# Mutating a minibinder against a bacterial thioesterase domain-containing protein

The target is a bacterial thioesterase domain-containing protein.

Target sequence: MWETRIYYGDTDAGGVIYYANYLRYFEKSWFEYLAARGLSLVDWEKQGIYFIIKRVEVDYISPARYGEIIQVQTDVAQVTRASFTFHHRVILKDSGRLIAEGKNQMVCITVEGKLRRFPPEFLGRLQERGE

Starting minibinder: SIEFSLSNYFRELLEQVEDLLKKPSLRDKDFPLELKKSSEDWTVIAELKLKNGKLVIEFSIYRK

Co-folded model of the target and the binder:
């Protein structure tokens, strides 16, 4: 779980978070999800194994505003040898109100850009409880 | 030395997507949109759709 306060620079003139910021919040959250499981995409890339985002979905449900604190809760679902999906929920810390939901579908490719199966050890760690 | 990383091209394209989505308002009629990044060997395309508060981005990779 990752959280942040919303600062003025994160918002439009009306004090509402820019839609683009949710993409960065999701990125930070799934990065921490992997790190908690000892997974470093940089280390895998050194072996010629690249993890890329194939698809992103964002449901903008209610606004979050300057000064509020949001939490991003991230889980994995739809895990196969060929793809998996990060699921994100963005909630207000104080009330638990749902702000947004998101998905990042991840795939694995070779240096030549061809789809490949995820290494079994990666999938094993991916599905462990975080520490 | 020769350095190549597809993930760098995706990061650059995602940055362009983020800049686009910082527009003051996103409207269904402004979509779909397409952004692309090319290298010597690759083109990466992001297709963006927005409808009823749901944004979908699909990334495609093409070999040159």
């Amino acid at each position: 779980m990752w959280e942040t306060r919303i600062y003025y620079g994160d918002t439009d003139a009306g004090g509402v978070i820019y839609y683009a910021n949710y993409l960065r919040y999701f990125e930070k959250s799934w990065f921490e999800y992997l790190a908690a499981r000892g997974l470093s995409l940089v280390d895998w890339e050194k072996q010629g194994i690249y993890f890329i985002i194939k698809r992103v979905e964002v449901d903008y449900i209610s606004p979050a505003r300057y000064g509020e604190i949001i939490q991003v809760q991230t889980d994995v679902a739809q895990v196969t040898r060929a793809s998996f999906t990060f699921h994100h929920r963005v909630i207000l810390k104080d009330s638990g109100r749902l702000i947004a939901e998101g998905k990042n579908q991840m795939v694995c490719i070779t240096v030549e850009g061809k789809l490949r199966r995820f290494p079994p050890e990666f999938l094993g760690r991916l599905q462990e409880r975080g520490e | 030395s020769i350095e190549f990383s597809l993930s760098n091209y995706f990061r650059e394209l995602l940055e362009q997507v983020e800049d686009l989505l910082k527009k003051p308002s996103l409207r269904d009629k402004d979509f779909p949109l397409e952004l692309k990044k090319s290298s010597e060997d690759w083109t990466v395309i992001a297709e963006l759709k927005l409808k009823n508060g749901k944004l979908v981005i699909e990334f495609s990779i093409y070999r040159k």

All structures and shifts in binding described here are computed predictions, and none has been checked by experiment.

## Step 1: Leu21→Val + Phe59→Trp + Ser60→Pro

On the binder's helix, Leu21 rests against target Ala20. On its third strand, Phe59 lies against target Ile53 and Lys54, pairing backbones with the lysine, which Ser60 grazes.

The model finds this variant far less likely to bind and cannot place it reliably. Proline lacks a backbone NH and may distort the pairing strand, though the other mutations could contribute. The starting sequence remains the working design.

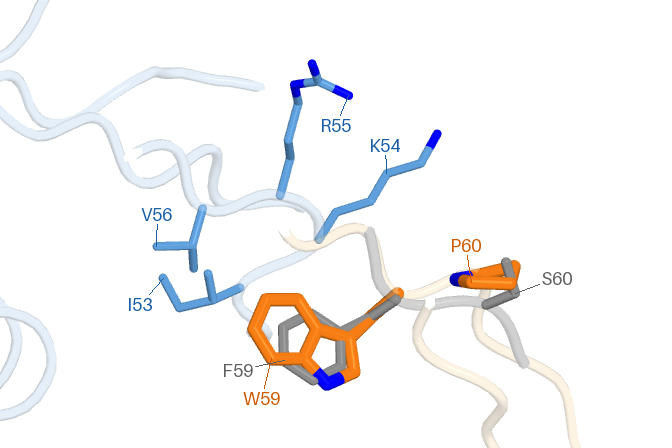
Phe59→Trp and Ser60→Pro near target Ile53 to Val56, with old side chains gray, new ones orange and target residues blue. The close-ups each come from a single predicted structure, whose polar contacts are dashed; the text goes by what most predictions agree on, which may be fewer bonds.

## Step 2: Val17→Ile + Leu21→Phe + Ser60→Asp

Helix residues Val17 and Leu21 meet target Leu23 and Ala20 respectively, the valine only lightly. Ser60 brushes target Lys54.

Binding becomes more likely, by the model. Phe21 covers target Tyr19 as well as Ala20, Ile17 skims Ala20 and Leu23, and Asp60 forms a salt bridge with target Lys54. Broader packing and charge pairing may both help. All three mutations enter the working design.

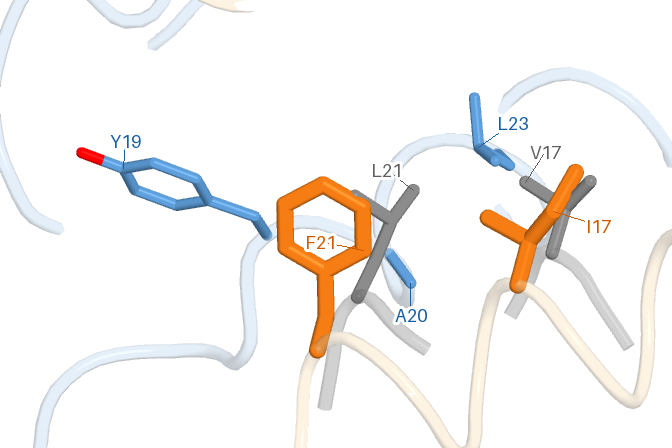
Leu21→Phe and Val17→Ile beside target Tyr19, Ala20 and Leu23.

## Step 3: Phe10→Asn + Val56→Glu

Phe10, on the helix, leans on target Ile52, while Val56, on the third strand, meets target Glu57.

Predicted binding is about as likely as before. Asn10 hydrogen-bonds to the backbone of target Ile53. Glu56 pairs with target Arg55 but also sits near the negative Glu57, so gains and costs may cancel. Neither mutation is kept.

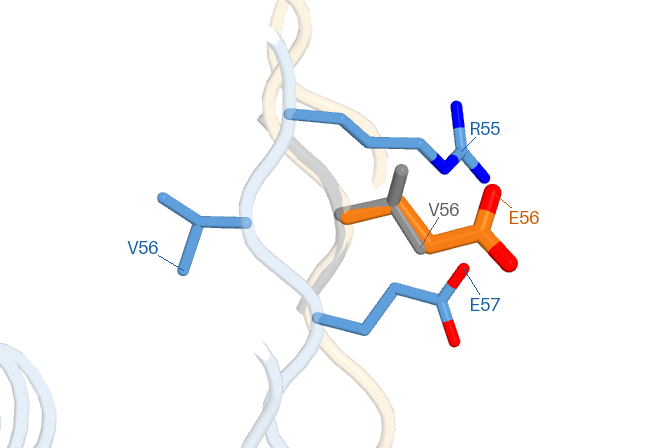
Val56→Glu beside target Arg55, Val56 and Glu57.

## Step 4: Phe4→Ile + Val56→Ile

Phe4, in the binder's opening loop, contacts target Tyr50, and binder Val56 contacts target Glu57.

The model sees essentially no change in the chance of binding. Both isoleucines touch the target only lightly, suggesting that the original contacts are dispensable. The working design stays as it is.

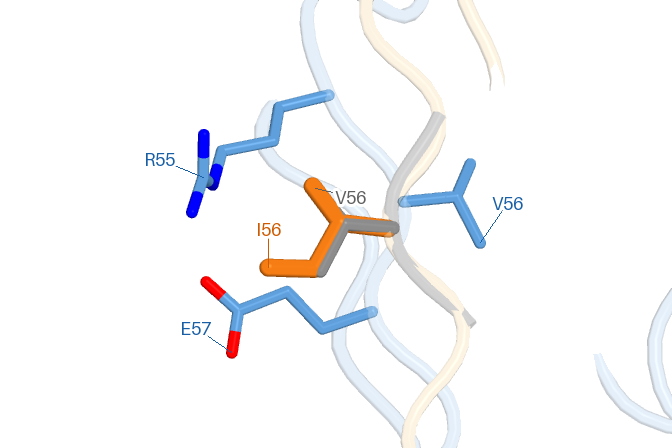
Val56→Ile opposite target Arg55, Val56 and Glu57.

## Step 5: Phe4→Tyr + Leu55→Ala + Asp60→Ser

Leu55, on the third strand, pairs backbones with target Val58 and rests on target Tyr60. Phe4 meets target Tyr50, and Asp60 bridges to target Lys54.

This combination is predicted to be much less likely to bind and is dropped. Tyr4 has no stable contact and Ser60 loses the salt bridge. Ala55 keeps both of its partners but probably buries less surface.

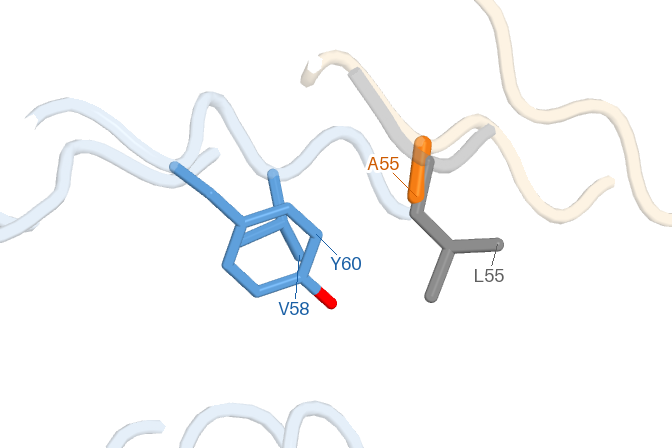
Leu55→Ala beside target Val58 and Tyr60.

## Step 6: Phe10→Leu + Leu55→Ala + Ile61→Leu

Phe10 and the third strand's Ile61 converge on target Ile52, while Leu55 sits by target Val58 and Tyr60.

The modelled chance of binding falls sharply. The new residues keep these partners, but binder Leu6 leaves target Ile52, and binder Lys54 loses its salt bridge to target Glu57. Ala55, shared with step 5, is a suspect, though it is not tested alone.

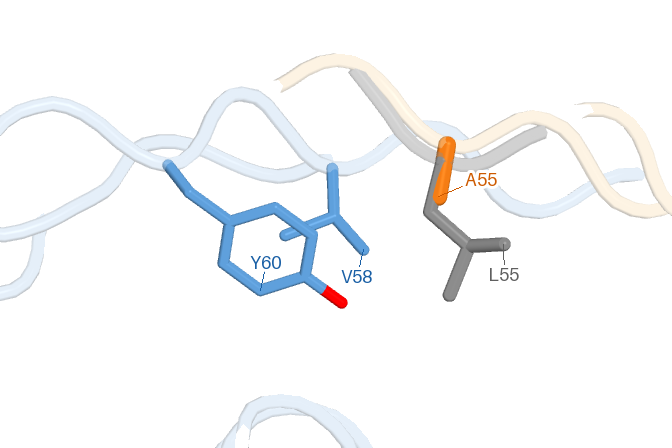
Leu55→Ala with target Val58 and Tyr60.

## Step 7: Val56→Ile + Phe59→Tyr

Both positions lie on the binder's pairing strand, Val56 against target Glu57 and Phe59 against target Ile53 and Lys54.

By the model, the pair is more likely to bind. Tyr59 preserves the phenylalanine's contacts, Ile56 makes only glancing ones, and binder Ile57 now nestles against target Val56. Since Ile56 was part of a neutral step earlier, tyrosine is the likelier contributor, although no new hydrogen bond explains it. Both are carried forward.

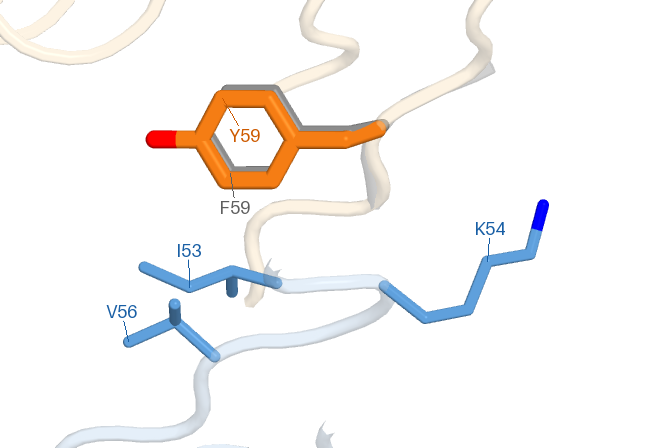
Phe59→Tyr near target Ile53, Lys54 and Val56.

## Step 8: Glu12→Met + Asp19→Lys + Ile61→Ala

Helix residues Glu12 and Asp19 make no lasting target contact, whereas Ile61 presses on target Ile52.

The variant is computed to be less likely to bind and is set aside. None of the new residues holds a target contact. Alanine is probably too short to cover Ile52, though the helix's altered charge may matter too.

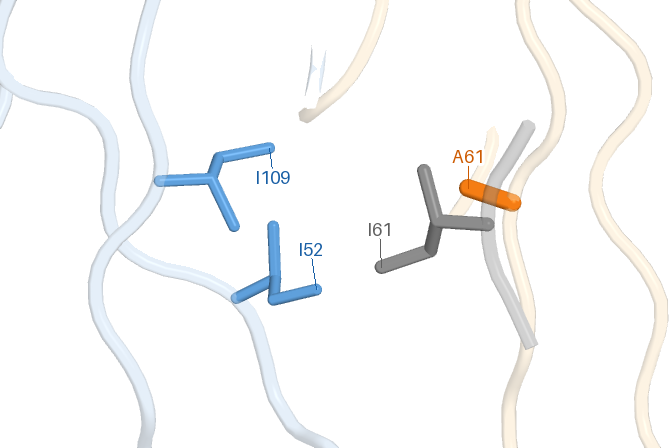
Ile61→Ala near target Ile52 and Ile109.

## Step 9: Phe10→Asp + Glu18→Arg

Phe10 covers target Ile52. Further along the helix, Glu18 touches target Ala20 and forms a salt bridge with target Arg24.

The model makes binding less likely. Arg18 keeps the Ala20 contact but loses the bridge, and Asp10 lands near target Glu27. Both new charges seem mismatched to their surroundings, and neither is kept.

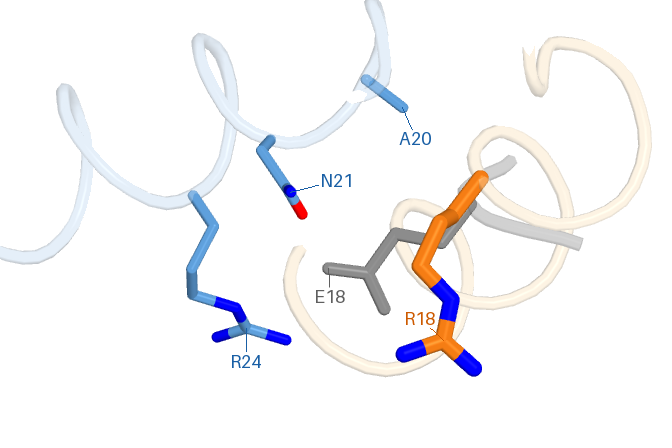
Glu18→Arg beside target Ala20, Asn21 and Arg24.

## Step 10: Leu14→Met + Lys22→Ile

From the helix, Leu14 reaches target Leu23 and Arg24, and Lys22 lies against target Tyr18.

The predicted likelihood of binding drops, so the working design stands. Both replacements keep the same partners, and the contacts do not explain the loss.

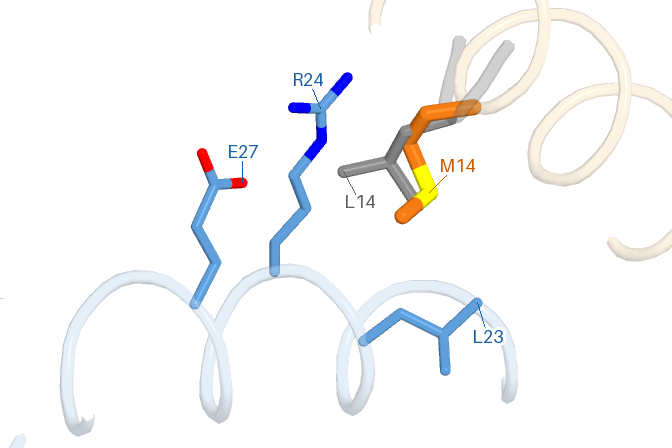
Leu14→Met among target Leu23, Arg24 and Glu27.

## Step 11: Ile17→Met + Lys22→Glu + Ile57→Met

Ile17 skims target Ala20 and Leu23, and Lys22 meets target Tyr18. Ile57 fits against target Leu23 and Val56, pairing backbones with the valine.

Binding is far less likely in the model, which finds no dependable arrangement for the complex. Flexible methionines may fit less well than branched isoleucines, but the charge reversal could equally be responsible.

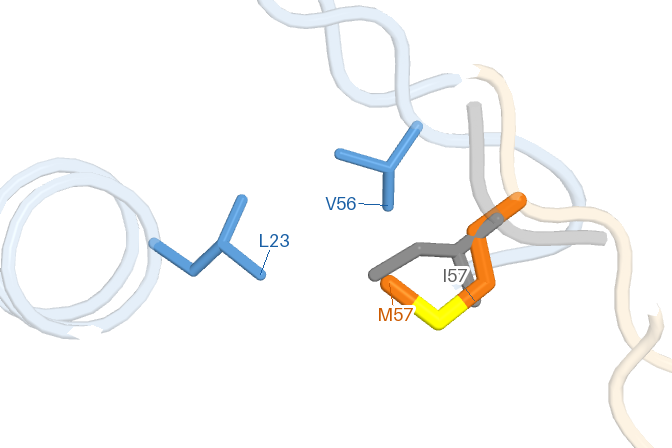
Ile57→Met near target Leu23 and Val56.

## Step 12: Ser1→Asn + Glu18→Asp + Tyr59→Phe

Ser1, at the binder's tip, has no steady partner. Glu18 bridges to target Arg24, and Tyr59 lies over target Ile53 and Lys54.

This variant comes out less likely to bind, by the model. Asp18 keeps the bridge and Phe59 keeps the strand contacts, but binder Phe10 and Phe21 slip off target Ile52 and Ala20. The shorter acid or the missing hydroxyl may shift how the binder sits.

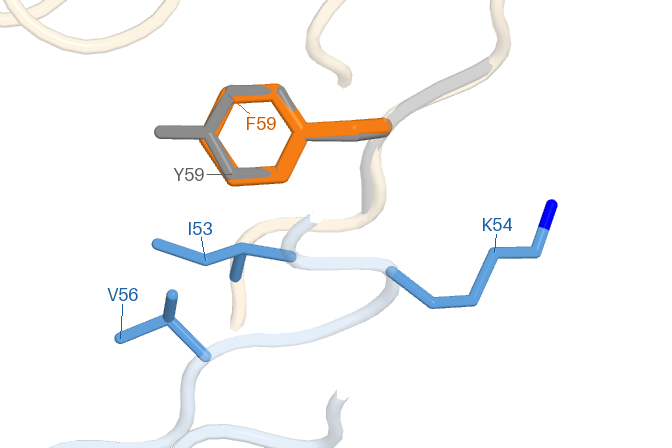
Tyr59→Phe near target Ile53, Lys54 and Val56.

## Step 13: Leu14→Val + Trp42→Glu + Tyr59→Leu

Trp42, on the second strand, rests on the target loop at Val111 and Gly113. Leu14 meets target Leu23 and Arg24, and Tyr59 meets target Ile53 and Lys54.

The computed chance of binding plunges. Glu42 loses the loop, while Val14 and Leu59 retain their partners. Removing two aromatic side chains and shortening a leucine probably leaves much less surface buried.

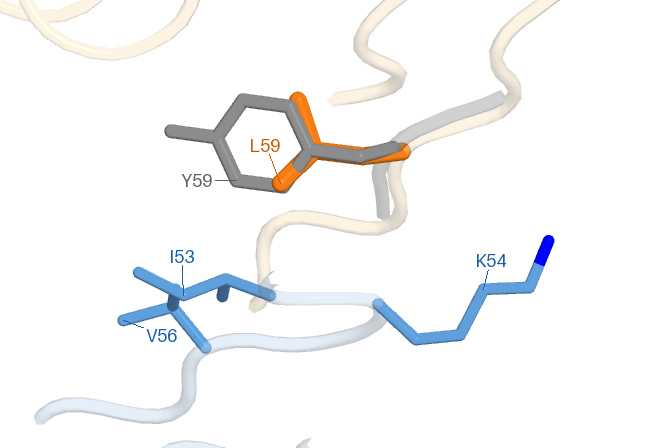
Tyr59→Leu beside target Ile53, Lys54 and Val56.

## Step 14: Phe21→Tyr + Gly53→His

Phe21 covers target Tyr19 and Ala20. Gly53, in the loop before the third strand, makes a backbone hydrogen bond with target Tyr60.

The model rates this pair far less likely to bind. All those contacts survive, so they offer no explanation. A poorly accommodated hydroxyl or histidine ring is one possibility.

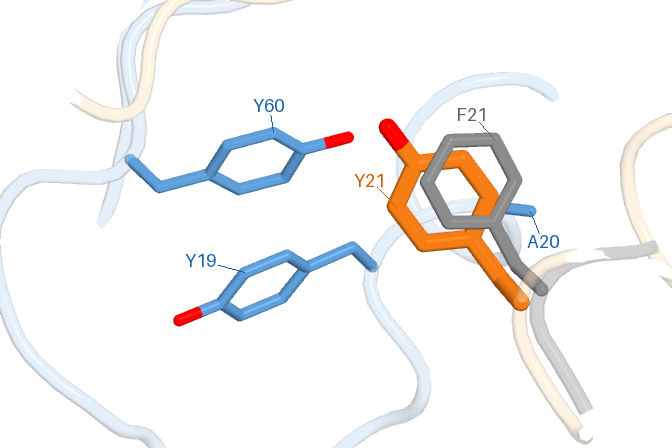
Phe21→Tyr near target Tyr19, Ala20 and Tyr60.

## Step 15: Glu18→Thr + Ile57→Val

Glu18 pairs its charge with target Arg24, and Ile57 sits against target Leu23 and Val56.

Here binding is predicted to be less likely. Thr18 offers a hydrogen bond in place of the salt bridge, while Val57 keeps its backbone pairing but loses the side-chain packing. Either loss could account for the decline.

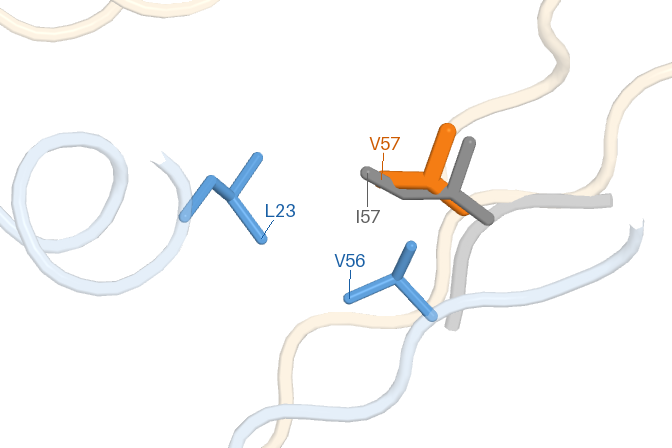
Ile57→Val beside target Leu23 and Val56.

## Step 16: Phe10→Asp + Leu14→Met + Tyr59→Trp

Phe10 contacts target Ile52, Leu14 contacts target Leu23 and Arg24, and Tyr59 spans target Ile53 and Lys54.

By the model, the trio lowers the chance of binding. Met14 keeps its partners, but Asp10 has no stable one and Trp59 loses Ile53. Binder Ile57 also stops packing against target Val56, perhaps displaced by the larger ring.

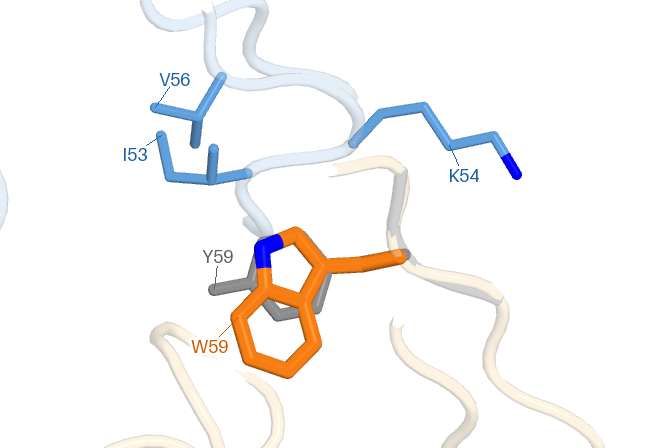
Tyr59→Trp near target Ile53, Lys54 and Val56.

## Step 17: Leu14→Ile + Trp42→Arg + Glu58→Asp

Leu14 touches target Leu23 and Arg24, and Trp42 touches target Val111 and Gly113. Glu58, on the third strand, bridges to target Arg55.

The result is a design the model finds less likely to bind. Asp58 holds the bridge, but Ile14 loses Leu23, and Arg42 trades packing for a hydrogen bond to the Val111 backbone. Reduced nonpolar contact is a plausible cause.

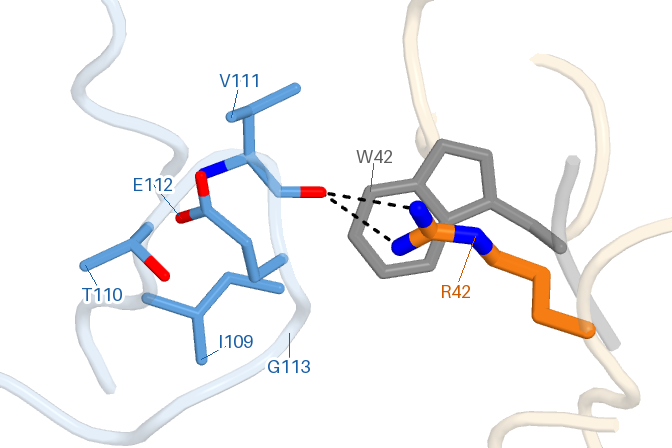
Trp42→Arg beside target residues Ile109 to Gly113.

## Step 18: Ile17→Leu + Ile61→Val + Arg63→Gln

Ile17 brushes target Ala20 and Leu23, and Ile61 covers target Ile52. At the third strand's end, Arg63 hydrogen-bonds to the backbone of target Val111 and lies along Glu112.

Modelled binding becomes much less likely. Leu17 keeps its light contacts, but Val61 and Gln63 only graze the target, probably for lack of reach. Binder Ile57 also loses target Leu23. The working design is still that of step 7.

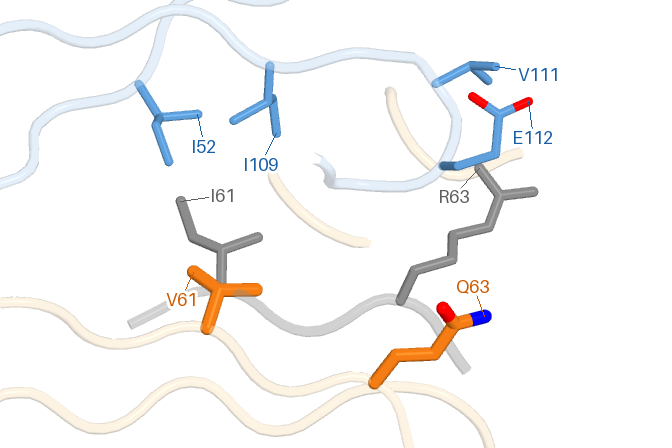
Arg63→Gln and Ile61→Val near target Ile52, Ile109, Val111 and Glu112.

## Step 19: Phe4→Ile + Arg11→Trp + Gly53→Gln

Phe4 has no steady contact in the working design. Arg11, on the helix, brushes target Arg24, and Gly53 pairs backbones with target Tyr60.

The model judges this variant more likely to bind. Gln53 keeps the backbone bond, rests on Tyr60 and hydrogen-bonds to target Tyr19, which binder Leu50 now also touches. Trp11 only skims target Arg24 and Glu27, and Ile4 stays free. The contacts point toward Gln53, but its effect is not isolated. All three are kept.

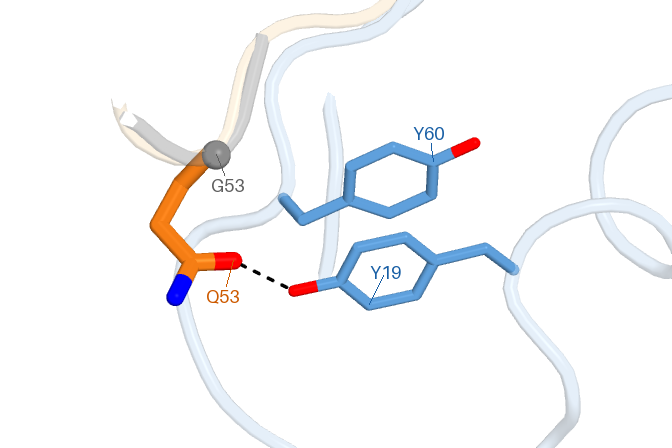
Gly53→Gln beside target Tyr19 and Tyr60.

## What this target wants from a binder

The best design combines steps 2, 7 and 19. It is predicted to be far more likely to bind than the start, with a confidently modelled interface.

Final sequence: SIEISLSNYFWELLEQIEDLFKKPSLRDKDFPLELKKSSEDWTVIAELKLKNQKLIIEYDIYRK

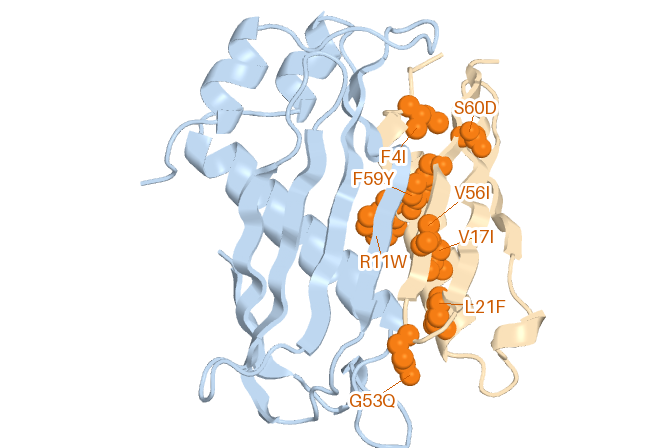
The final complex, with the target pale blue, the binder pale orange and side chains that differ from the start as orange spheres.

The predictions favor a binder edge whose backbone, at positions 53, 55, 57 and 59, pairs with target Tyr60, Val58, Val56 and Lys54. The preferred side chains there are Gln53, hydrophobic Leu55 and Ile57, and aromatic Tyr59. Between them, binder Lys54, Glu58 and Asp60 complement the charges of target Glu57, Arg55 and Lys54.

On the helix, the model favors Leu14 against target Leu23, Glu18 opposite target Arg24, and Phe21 over target Tyr19 and Ala20. Binder Leu6, Phe10 and Ile61 give target Ile52 a hydrophobic cover, although Asn10 is tolerated in one pairing. Large side chains, Trp42 and Arg63, reach the target loop around Val111.

The predictions argue against proline in the pairing strand, smaller side chains at binder positions 55, 57 and 61, aspartate at 10, a positive charge at 18, and charged replacements for Trp42. Each of these was tried alongside other mutations, so the individual lessons remain inferences.